The target is the flavodoxin domain-containing protein from Nisaea.

Target sequence: MTVKILVATQGGTADLCAQEMVDVLEERGFEAEAMLMGDFGPEVFDEGGQFIICTATYGYGEIPDNGTEFYEALVSDKPDLSRVSFAVFGLGDTTYEDTFNFAGQKFDAILSECGAERMVERHIHDANSGALAEDEAIEWIGGWIAATESRAAA

Starting binder sequence: SRKRRLLISRYYQLKAKTYKTYKAMMAESSKKLKARLKKKHEKQVGTLKKIKEALDNNTPVID

This is the structural model for those sequences.
Amino acid sequence: MTVKILVATQGGTADLCAQEMVDVLEERGFEAEAMLMGDFGPEVFDEGGQFIICTATYGYGEIPDNGTEFYEALVSDKPDLSRVSFAVFGLGDTTYEDTFNFAGQKFDAILSECGAERMVERHIHDANSGALAEDEAIEWIGGWIAATESRAAA
Amino acid sequence: SRKRRLLISRYYQLKAKTYKTYKAMMAESSKKLKARLKKKHEKQVGTLKKIKEALDNNTPVID
């Protein structure tokens, strides 16, 4: 089953993070695909499966334009996501502390509210840290893989 | 400023990774893997352009 990384980005960094995660996943034997949120709606969840949300926070806590319609559809429809597993990789900037990582927080909350299972805790990248988000994504997806393999072995 | 210095640092770190992706793409013989590296490289170049524009115009990059 293909791991689907759903991407919301304004500046392109979240898309780069998703591509790094695809590369690691495929190297470790998973099938993986990065998909821009502007290209689909909540029907992406209809067959269940494993998802990763990779999103920036735009402006003053906004979801990037290409993810807004998708998020609003989830809030409106509140689909039953009990067959879905997810984890969130979020970007933010503590310079905007009141809205730091709001997009990642919003997706994490709505997916859990709809019944999806969180596989690992949300990652929060801080642009103000000086670290590359791409390098953090590589490390974080390794943790997701370990958690997934641990559950399969149990 | 600190924000500007961080953005300059990010620009050059990503530029180095972009060049490594380009070299890997040029050396890759698998048509499928080469196409994937080309797509990754194009995304890296696009992001570099946005960072450069922000540096030249003193506008923040929030992503």

All structures here, and the effect of every replacement, are computed predictions rather than measurements.

Round 1 makes the replacement Lys50→Gln in the binder's second helix. The starting design, our first reference, cannot be placed reliably on the target, so Lys50 has no contacts we can trust. Do the predictions say this replacement should be avoided?

Result: Yes, predicted binding drops. The variant has no dependable placement either, so contacts cannot explain the loss. Lys50 stays.

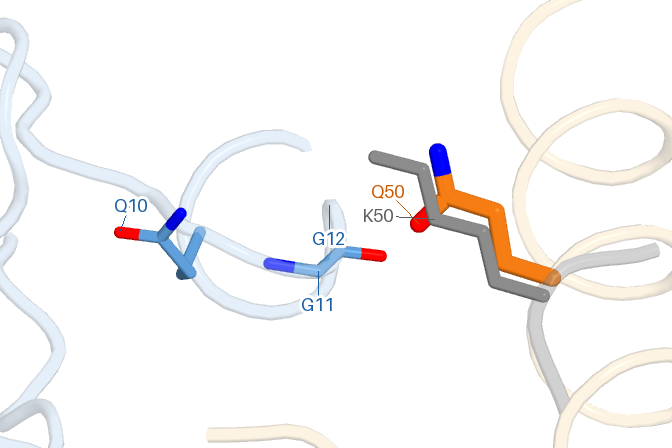
Lys50→Gln beside target Gln10, Gly11 and Gly12, with the old side chain in gray, the new one in orange and target residues in blue. The close-ups each come from a single predicted structure, whose polar contacts are dashed; a bond that most other predictions lack is treated as absent in the text.

Round 2 tries Asp63→Glu at the tip of the binder's terminal loop, where the old contacts are likewise uncertain. Is predicted binding up, down or flat?

Result: Flat. Glu63 is modelled against target Thr9, Gln10, Gly11 and Ala56, hydrogen bonding to Thr9 and to the backbone from Gln10 through Thr13. Backbone amides often cradle an acid this way, but the longer side chain brings no clear advantage, and Asp63 stays.

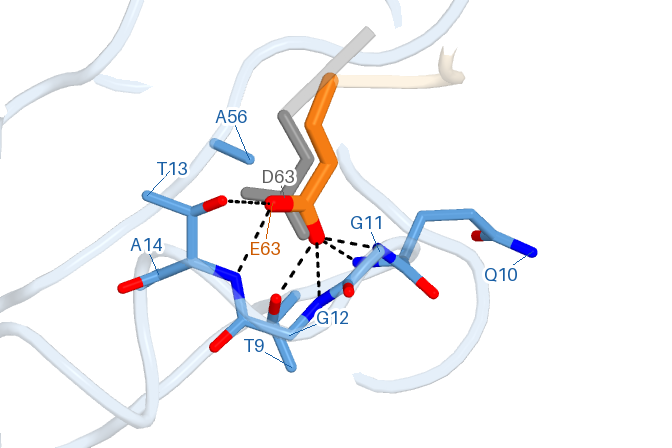
Asp63→Glu with target Thr9 through Ala14 and Ala56.

Round 3 makes Val61→Phe in the same binder loop, again with no reliable picture of what the old residue touches. Is this likely to harm modelled binding?

Result: No, it is likely beneficial. The binder now settles into a defined position, with Phe61 against target Gly11. Glycine leaves its backbone exposed, and a flat ring may cover that surface better than valine does. This variant becomes the reference.

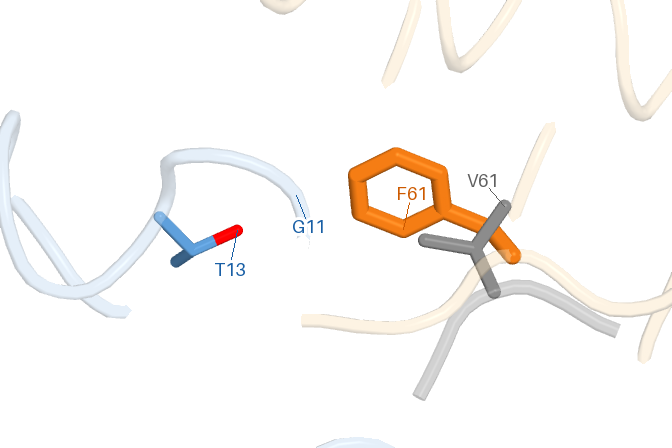
Val61→Phe with target Gly11 and Thr13.

Round 4 moves to the binder's first helix, where Gln13 rests against target Leu132. May I ask whether Gln13→Met is bad news for predicted binding?

Result: It is neither good nor bad. Met13 also touches Leu132, and binder Asp63 gains a backbone hydrogen bond with target Thr13. A more hydrophobic side chain apparently adds little here, so the reference keeps Gln13.

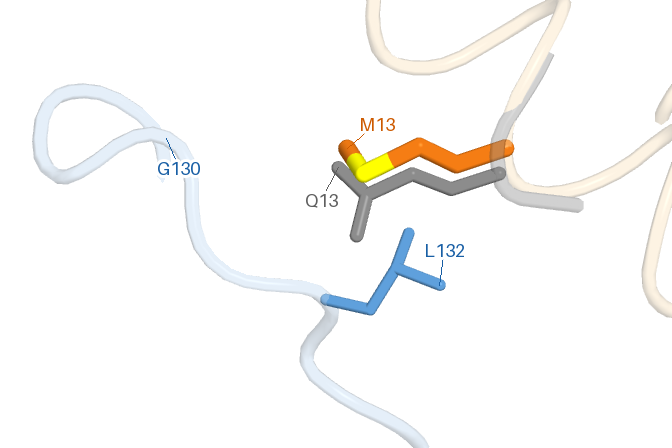
Gln13→Met with target Gly130 and Leu132.

Round 5 concerns binder Ile62, a loop residue that lies against target Gln10 and Tyr58 and shares a backbone hydrogen bond with Gly11. Does Ile62→Leu impair computed binding?

Result: No, computed binding is left intact. Leu62 keeps the backbone bond and Tyr58 but lets go of Gln10, while binder Asp63 loses contacts with target Gly12 and Leu91. The two isomers seem to serve about equally, and Ile62 stays.

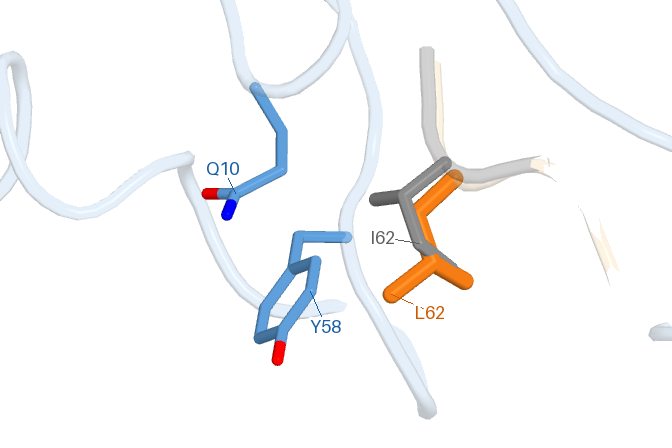
Ile62→Leu with target Gln10 and Tyr58.

Round 6 takes Leu14, in the binder's first helix, which touches target Leu16. What is the expected affinity change for Leu14→Phe?

Result: A predicted decrease. Phe14 reaches target Glu134 as well as Leu16, but binder Arg2 loses a hydrogen bond to target Asn128, and the binder's Asp63 trades a backbone bond with target Gln10 for one with Thr13. The bulkier ring may nudge the helix out of position. Leu14 stays.

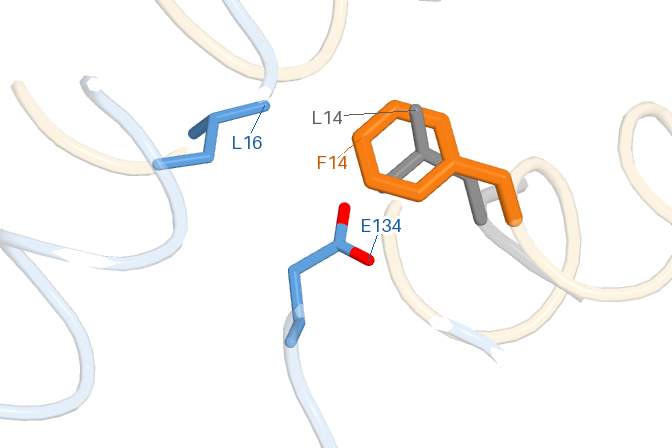
Leu14→Phe with target Leu16 and Glu134.

Round 7 pairs Lys3→Asn with Lys50→Val. In the reference, Lys3 of the first helix forms a salt bridge with target Asp93, and Lys50 of the second leans on target Gly11. Should this pair be avoided, going by the predictions?

Result: Yes, modelled binding drops, and the binder can no longer be placed with confidence. Losing the salt bridge or the long reach to Gly11 could be responsible, but the two cannot be separated here. Both lysines stay.

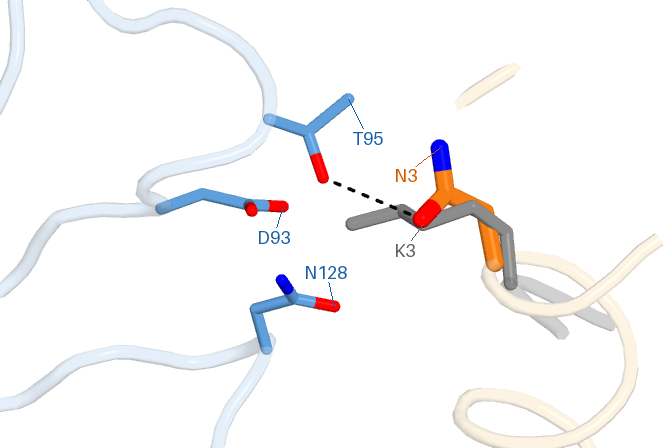
Lys3→Asn with target Asp93, Thr95 and Asn128.

Round 8 returns to binder Phe61, which covers target Gly11. Up, down or flat: where does predicted binding go after Phe61→Leu?

Result: Down. Leu61 finds no lasting contact with the target, binder Thr47 loses its hydrogen bond to Gly11, and the bonds around binder Asp63 rearrange. Both valine and leucine trail phenylalanine, suggesting that the ring's size or flatness helps seat this loop. Phe61 stays.

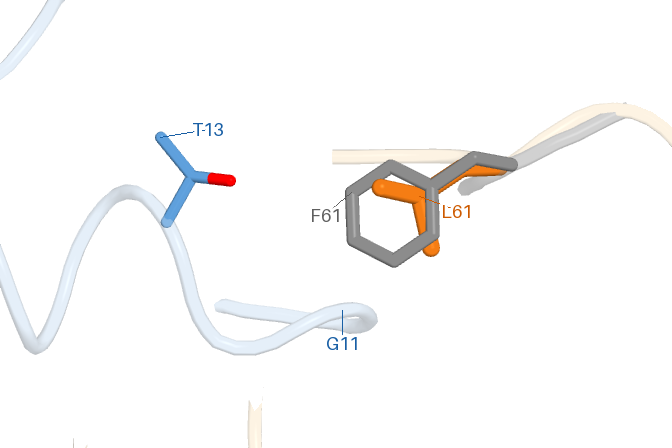
Phe61→Leu with target Gly11 and Thr13.

Round 9 tries Arg2→Tyr at the start of the binder's first helix, where Arg2 hydrogen bonds to both the backbone and the side chain of target Asn128. Is this likely to harm computed binding?

Result: No, it is likely neutral. Tyr2 retains only the bond to the backbone, so the side-chain bond and the positive charge appear dispensable. The reference keeps Arg2.

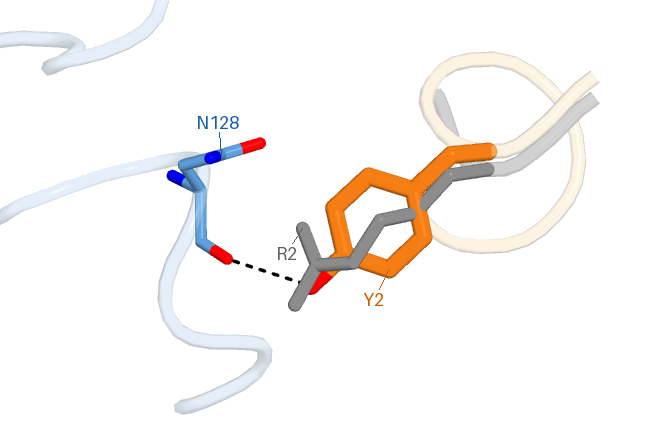
Arg2→Tyr with target Asn128.

Round 10 combines Lys3→His and Thr47→Tyr. Binder Lys3 pairs with target Asp93, while Thr47, in the second helix, touches target Leu16 and hydrogen bonds to the backbone of Gly11. Would you call this bad news for predicted binding?

Result: Yes, very bad news: predicted binding falls sharply, and no reliable placement remains. Histidine is shorter than lysine and mostly uncharged, and tyrosine may be too large for the space beside the target loop. Either or both could be at fault, and neither is kept.

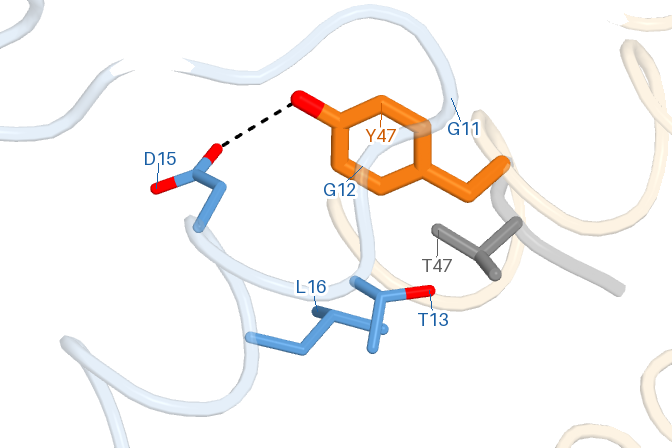
Thr47→Tyr with target Gly11, Gly12, Thr13, Asp15 and Leu16.

Round 11 revisits binder Ile62, still against target Gln10 and Tyr58 and bonded through its backbone to Gly11. Does Ile62→Tyr impair modelled binding?

Result: No, it greatly improves modelled binding. Tyr62 has the same partners, while binder Asp63 shifts a backbone bond from target Gln10 to Thr13. The ring may fit against Tyr58 better in this particular design, though the contacts alone do not explain so large a gain. Tyr62 joins the reference.

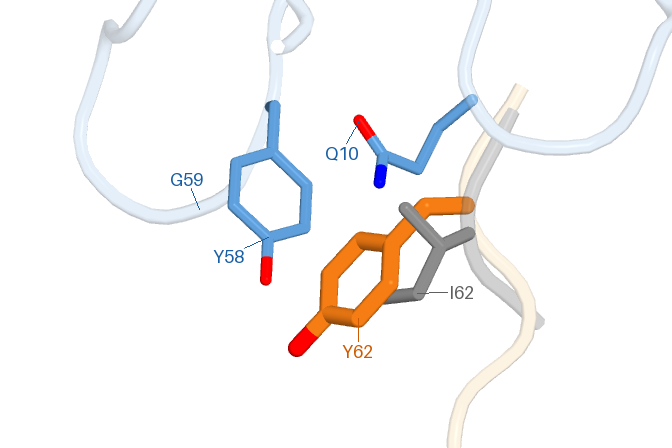
Ile62→Tyr with target Gln10, Tyr58 and Gly59.

Round 12 changes only binder Thr47, with its hydrogen bond to target Gly11 and its contact with Leu16. What affinity change should we expect from Thr47→Ile?

Result: A predicted increase. Ile47 gives up the hydrogen bond and nestles against target Gly12 and Leu16. Binder Lys40 and Lys43 gain packing with target Glu20 and Gln19 respectively, while binder Leu14 leaves Leu16 and Phe61 leaves Gly11. Isoleucine is branched like threonine but nonpolar, which probably suits the leucine beside it. Ile47 is carried forward.

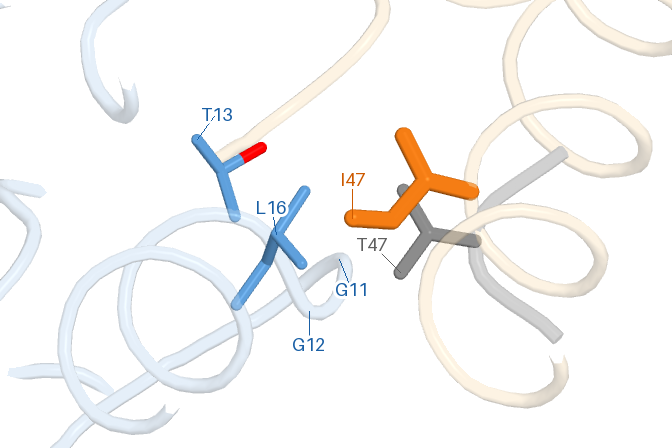
Thr47→Ile with target Gly11, Gly12, Thr13 and Leu16.

Round 13 makes Arg36→Lys and Lys40→Val in the binder's second helix. Arg36 forms salt bridges with target Asp23 and Glu26, and Lys40 with target Glu20 and Asp23. Do the predictions advise avoiding this pair?

Result: Not necessarily; it is predicted to be neutral. Lys36 keeps the Glu26 bridge and touches Asp23, while Val40 simply rests on Glu20. Binder Lys39 now meets target Gln19, and binder Phe61 regains Gly11. This packing may offset the lost bridges, or those bridges may be worth little. The reference is unchanged.

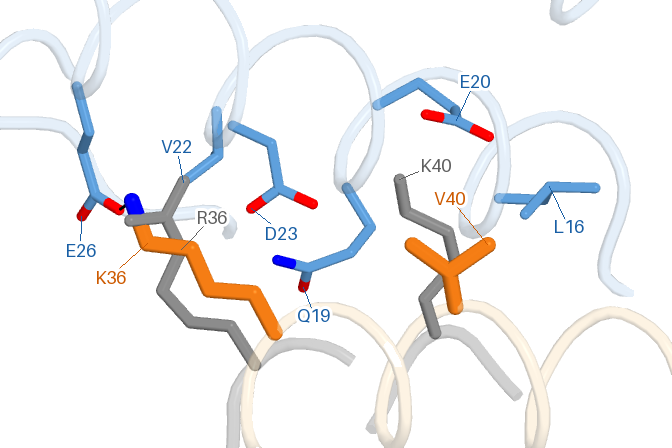
Arg36→Lys and Lys40→Val with target Gln19, Glu20, Asp23 and Glu26.

Round 14 brings Gln13→Arg and Lys43→Thr. Binder Gln13 touches target Leu132 and bonds to the backbone of Gly130. Lys43, in the binder's second helix, lies along target Asp15, Leu16 and Gln19, with a salt bridge to Asp15. Is computed binding up, down or flat?

Result: Up. Arg13 keeps the glutamine's contacts. Thr43 loses the salt bridge, still touches Asp15 and Leu16, and hydrogen bonds to Gln19. Binder Arg10, Lys32 and Lys39 also gain contacts with target Leu132, Glu26 and Gln19 respectively. A shorter residue at 43 may let the helices sit closer, but neither replacement can claim the credit alone. Both enter the reference.

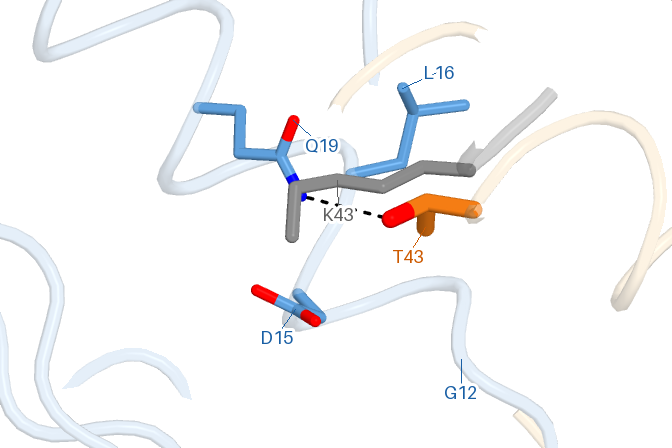
Lys43→Thr with target Gly12, Asp15, Leu16 and Gln19.

Round 15 stays with binder Thr43, set against target Asp15 and Leu16 and bonded to Gln19. Is Thr43→Asn likely to harm predicted binding?

Result: Yes, it is likely harmful. Asn43 keeps Leu16 but leaves Asp15 and Gln19, bonding instead to the backbone of target Gly12. Binder Lys39 and Lys40 lose their hold on Gln19 too, which suggests that threonine helps keep this stretch of helix against the target. Thr43 stays.

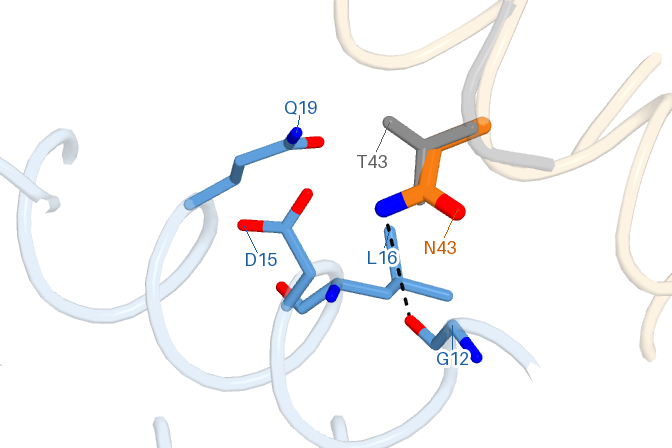
Thr43→Asn with target Gly12, Asp15, Leu16 and Gln19.

Round 16 tries Asp63→Gln. The backbone of binder Asp63 bonds to target Thr9, Gly11, Gly12 and Thr13; its side chain also bonds to Thr13, and it lies against Thr13 and Leu91. May I ask whether this is bad news for modelled binding?

Result: It is neither good nor bad. Gln63 keeps the Thr9 bond and the packing, and exchanges the other bonds for ones to the backbone of target Gln10 and Gly92. The site seems to accept several polar residues, with or without a side-chain charge. Asp63 stays.

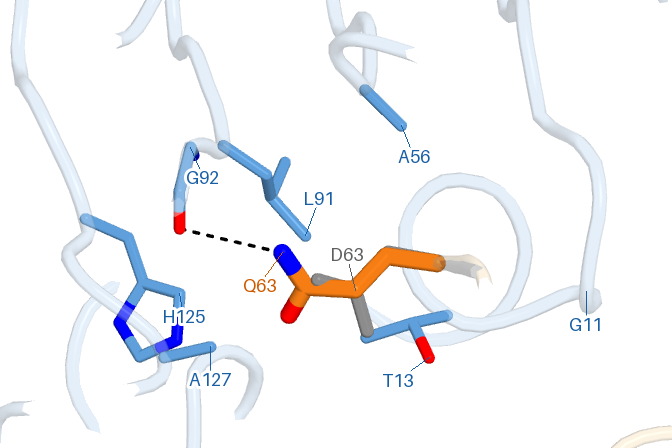
Asp63→Gln with target Gly11, Thr13, Leu91 and Gly92.

Round 17 makes Tyr62→Val, where the binder's tyrosine contacts target Gln10 and Tyr58 and shares a backbone bond with Gly11. Does this impair predicted binding?

Result: No, predicted binding is about the same. Val62 still touches Gln10 and Tyr58 but lacks the Gly11 bond. Binder Asp63 loses its backbone bond with target Thr13, while binder Lys3 gains a hydrogen bond to target Thr95. The ring is evidently not essential in this design, perhaps because the revised helices now hold more of the interface. Tyr62 stays.

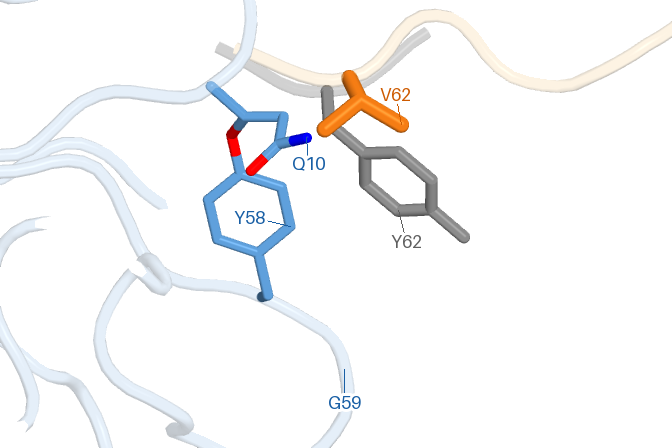
Tyr62→Val with target Gln10, Tyr58 and Gly59.

The best design overall is the reference from round 14, carrying Gln13→Arg, Lys43→Thr, Thr47→Ile, Val61→Phe and Ile62→Tyr. It is predicted to bind far better than the start, and its interface is modelled with confidence.

Final binder sequence: SRKRRLLISRYYRLKAKTYKTYKAMMAESSKKLKARLKKKHETQVGILKKIKEALDNNTPFYD

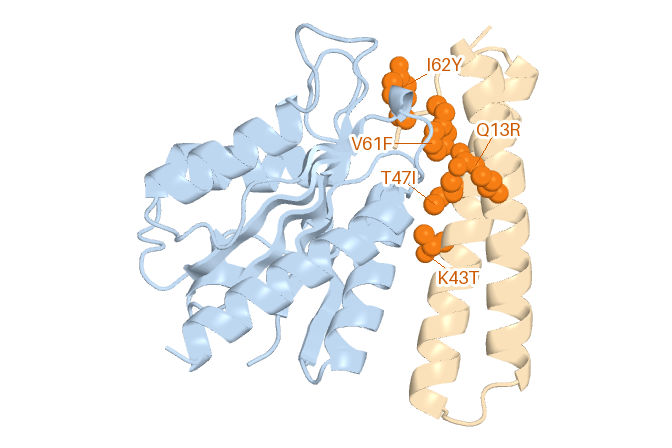
The whole final complex, with the target in pale blue, the binder in pale orange and the side chains that differ from the start as orange spheres.

So what does this target want from a binder? The predictions favor a terminal loop whose backbone bonds to the target stretch from Thr9 to Thr13. Binder position 61 prefers phenylalanine to valine or leucine, although it makes no steady contact in the final model. Position 62 should cover target Gln10 and Tyr58: tyrosine far outperforms isoleucine, yet valine matches tyrosine in the later design. Position 63 tolerates aspartate, glutamate or glutamine.

Around target Leu16, the predictions favor a medium-sized nonpolar residue, isoleucine, at binder position 47, and a threonine at 43 that can bond to target Gln19, adopted together with arginine at 13. Basic binder residues face the target's acids, Lys3 at Asp93, Lys17 at Asp135, and Lys32, Arg36 and Lys40 along Glu20, Asp23 and Glu26, though not every salt bridge appears necessary. The predictions argue against phenylalanine at binder position 14, asparagine at 43 and glutamine at 50, and against replacing Lys3 alongside either valine at 50 or tyrosine at 47.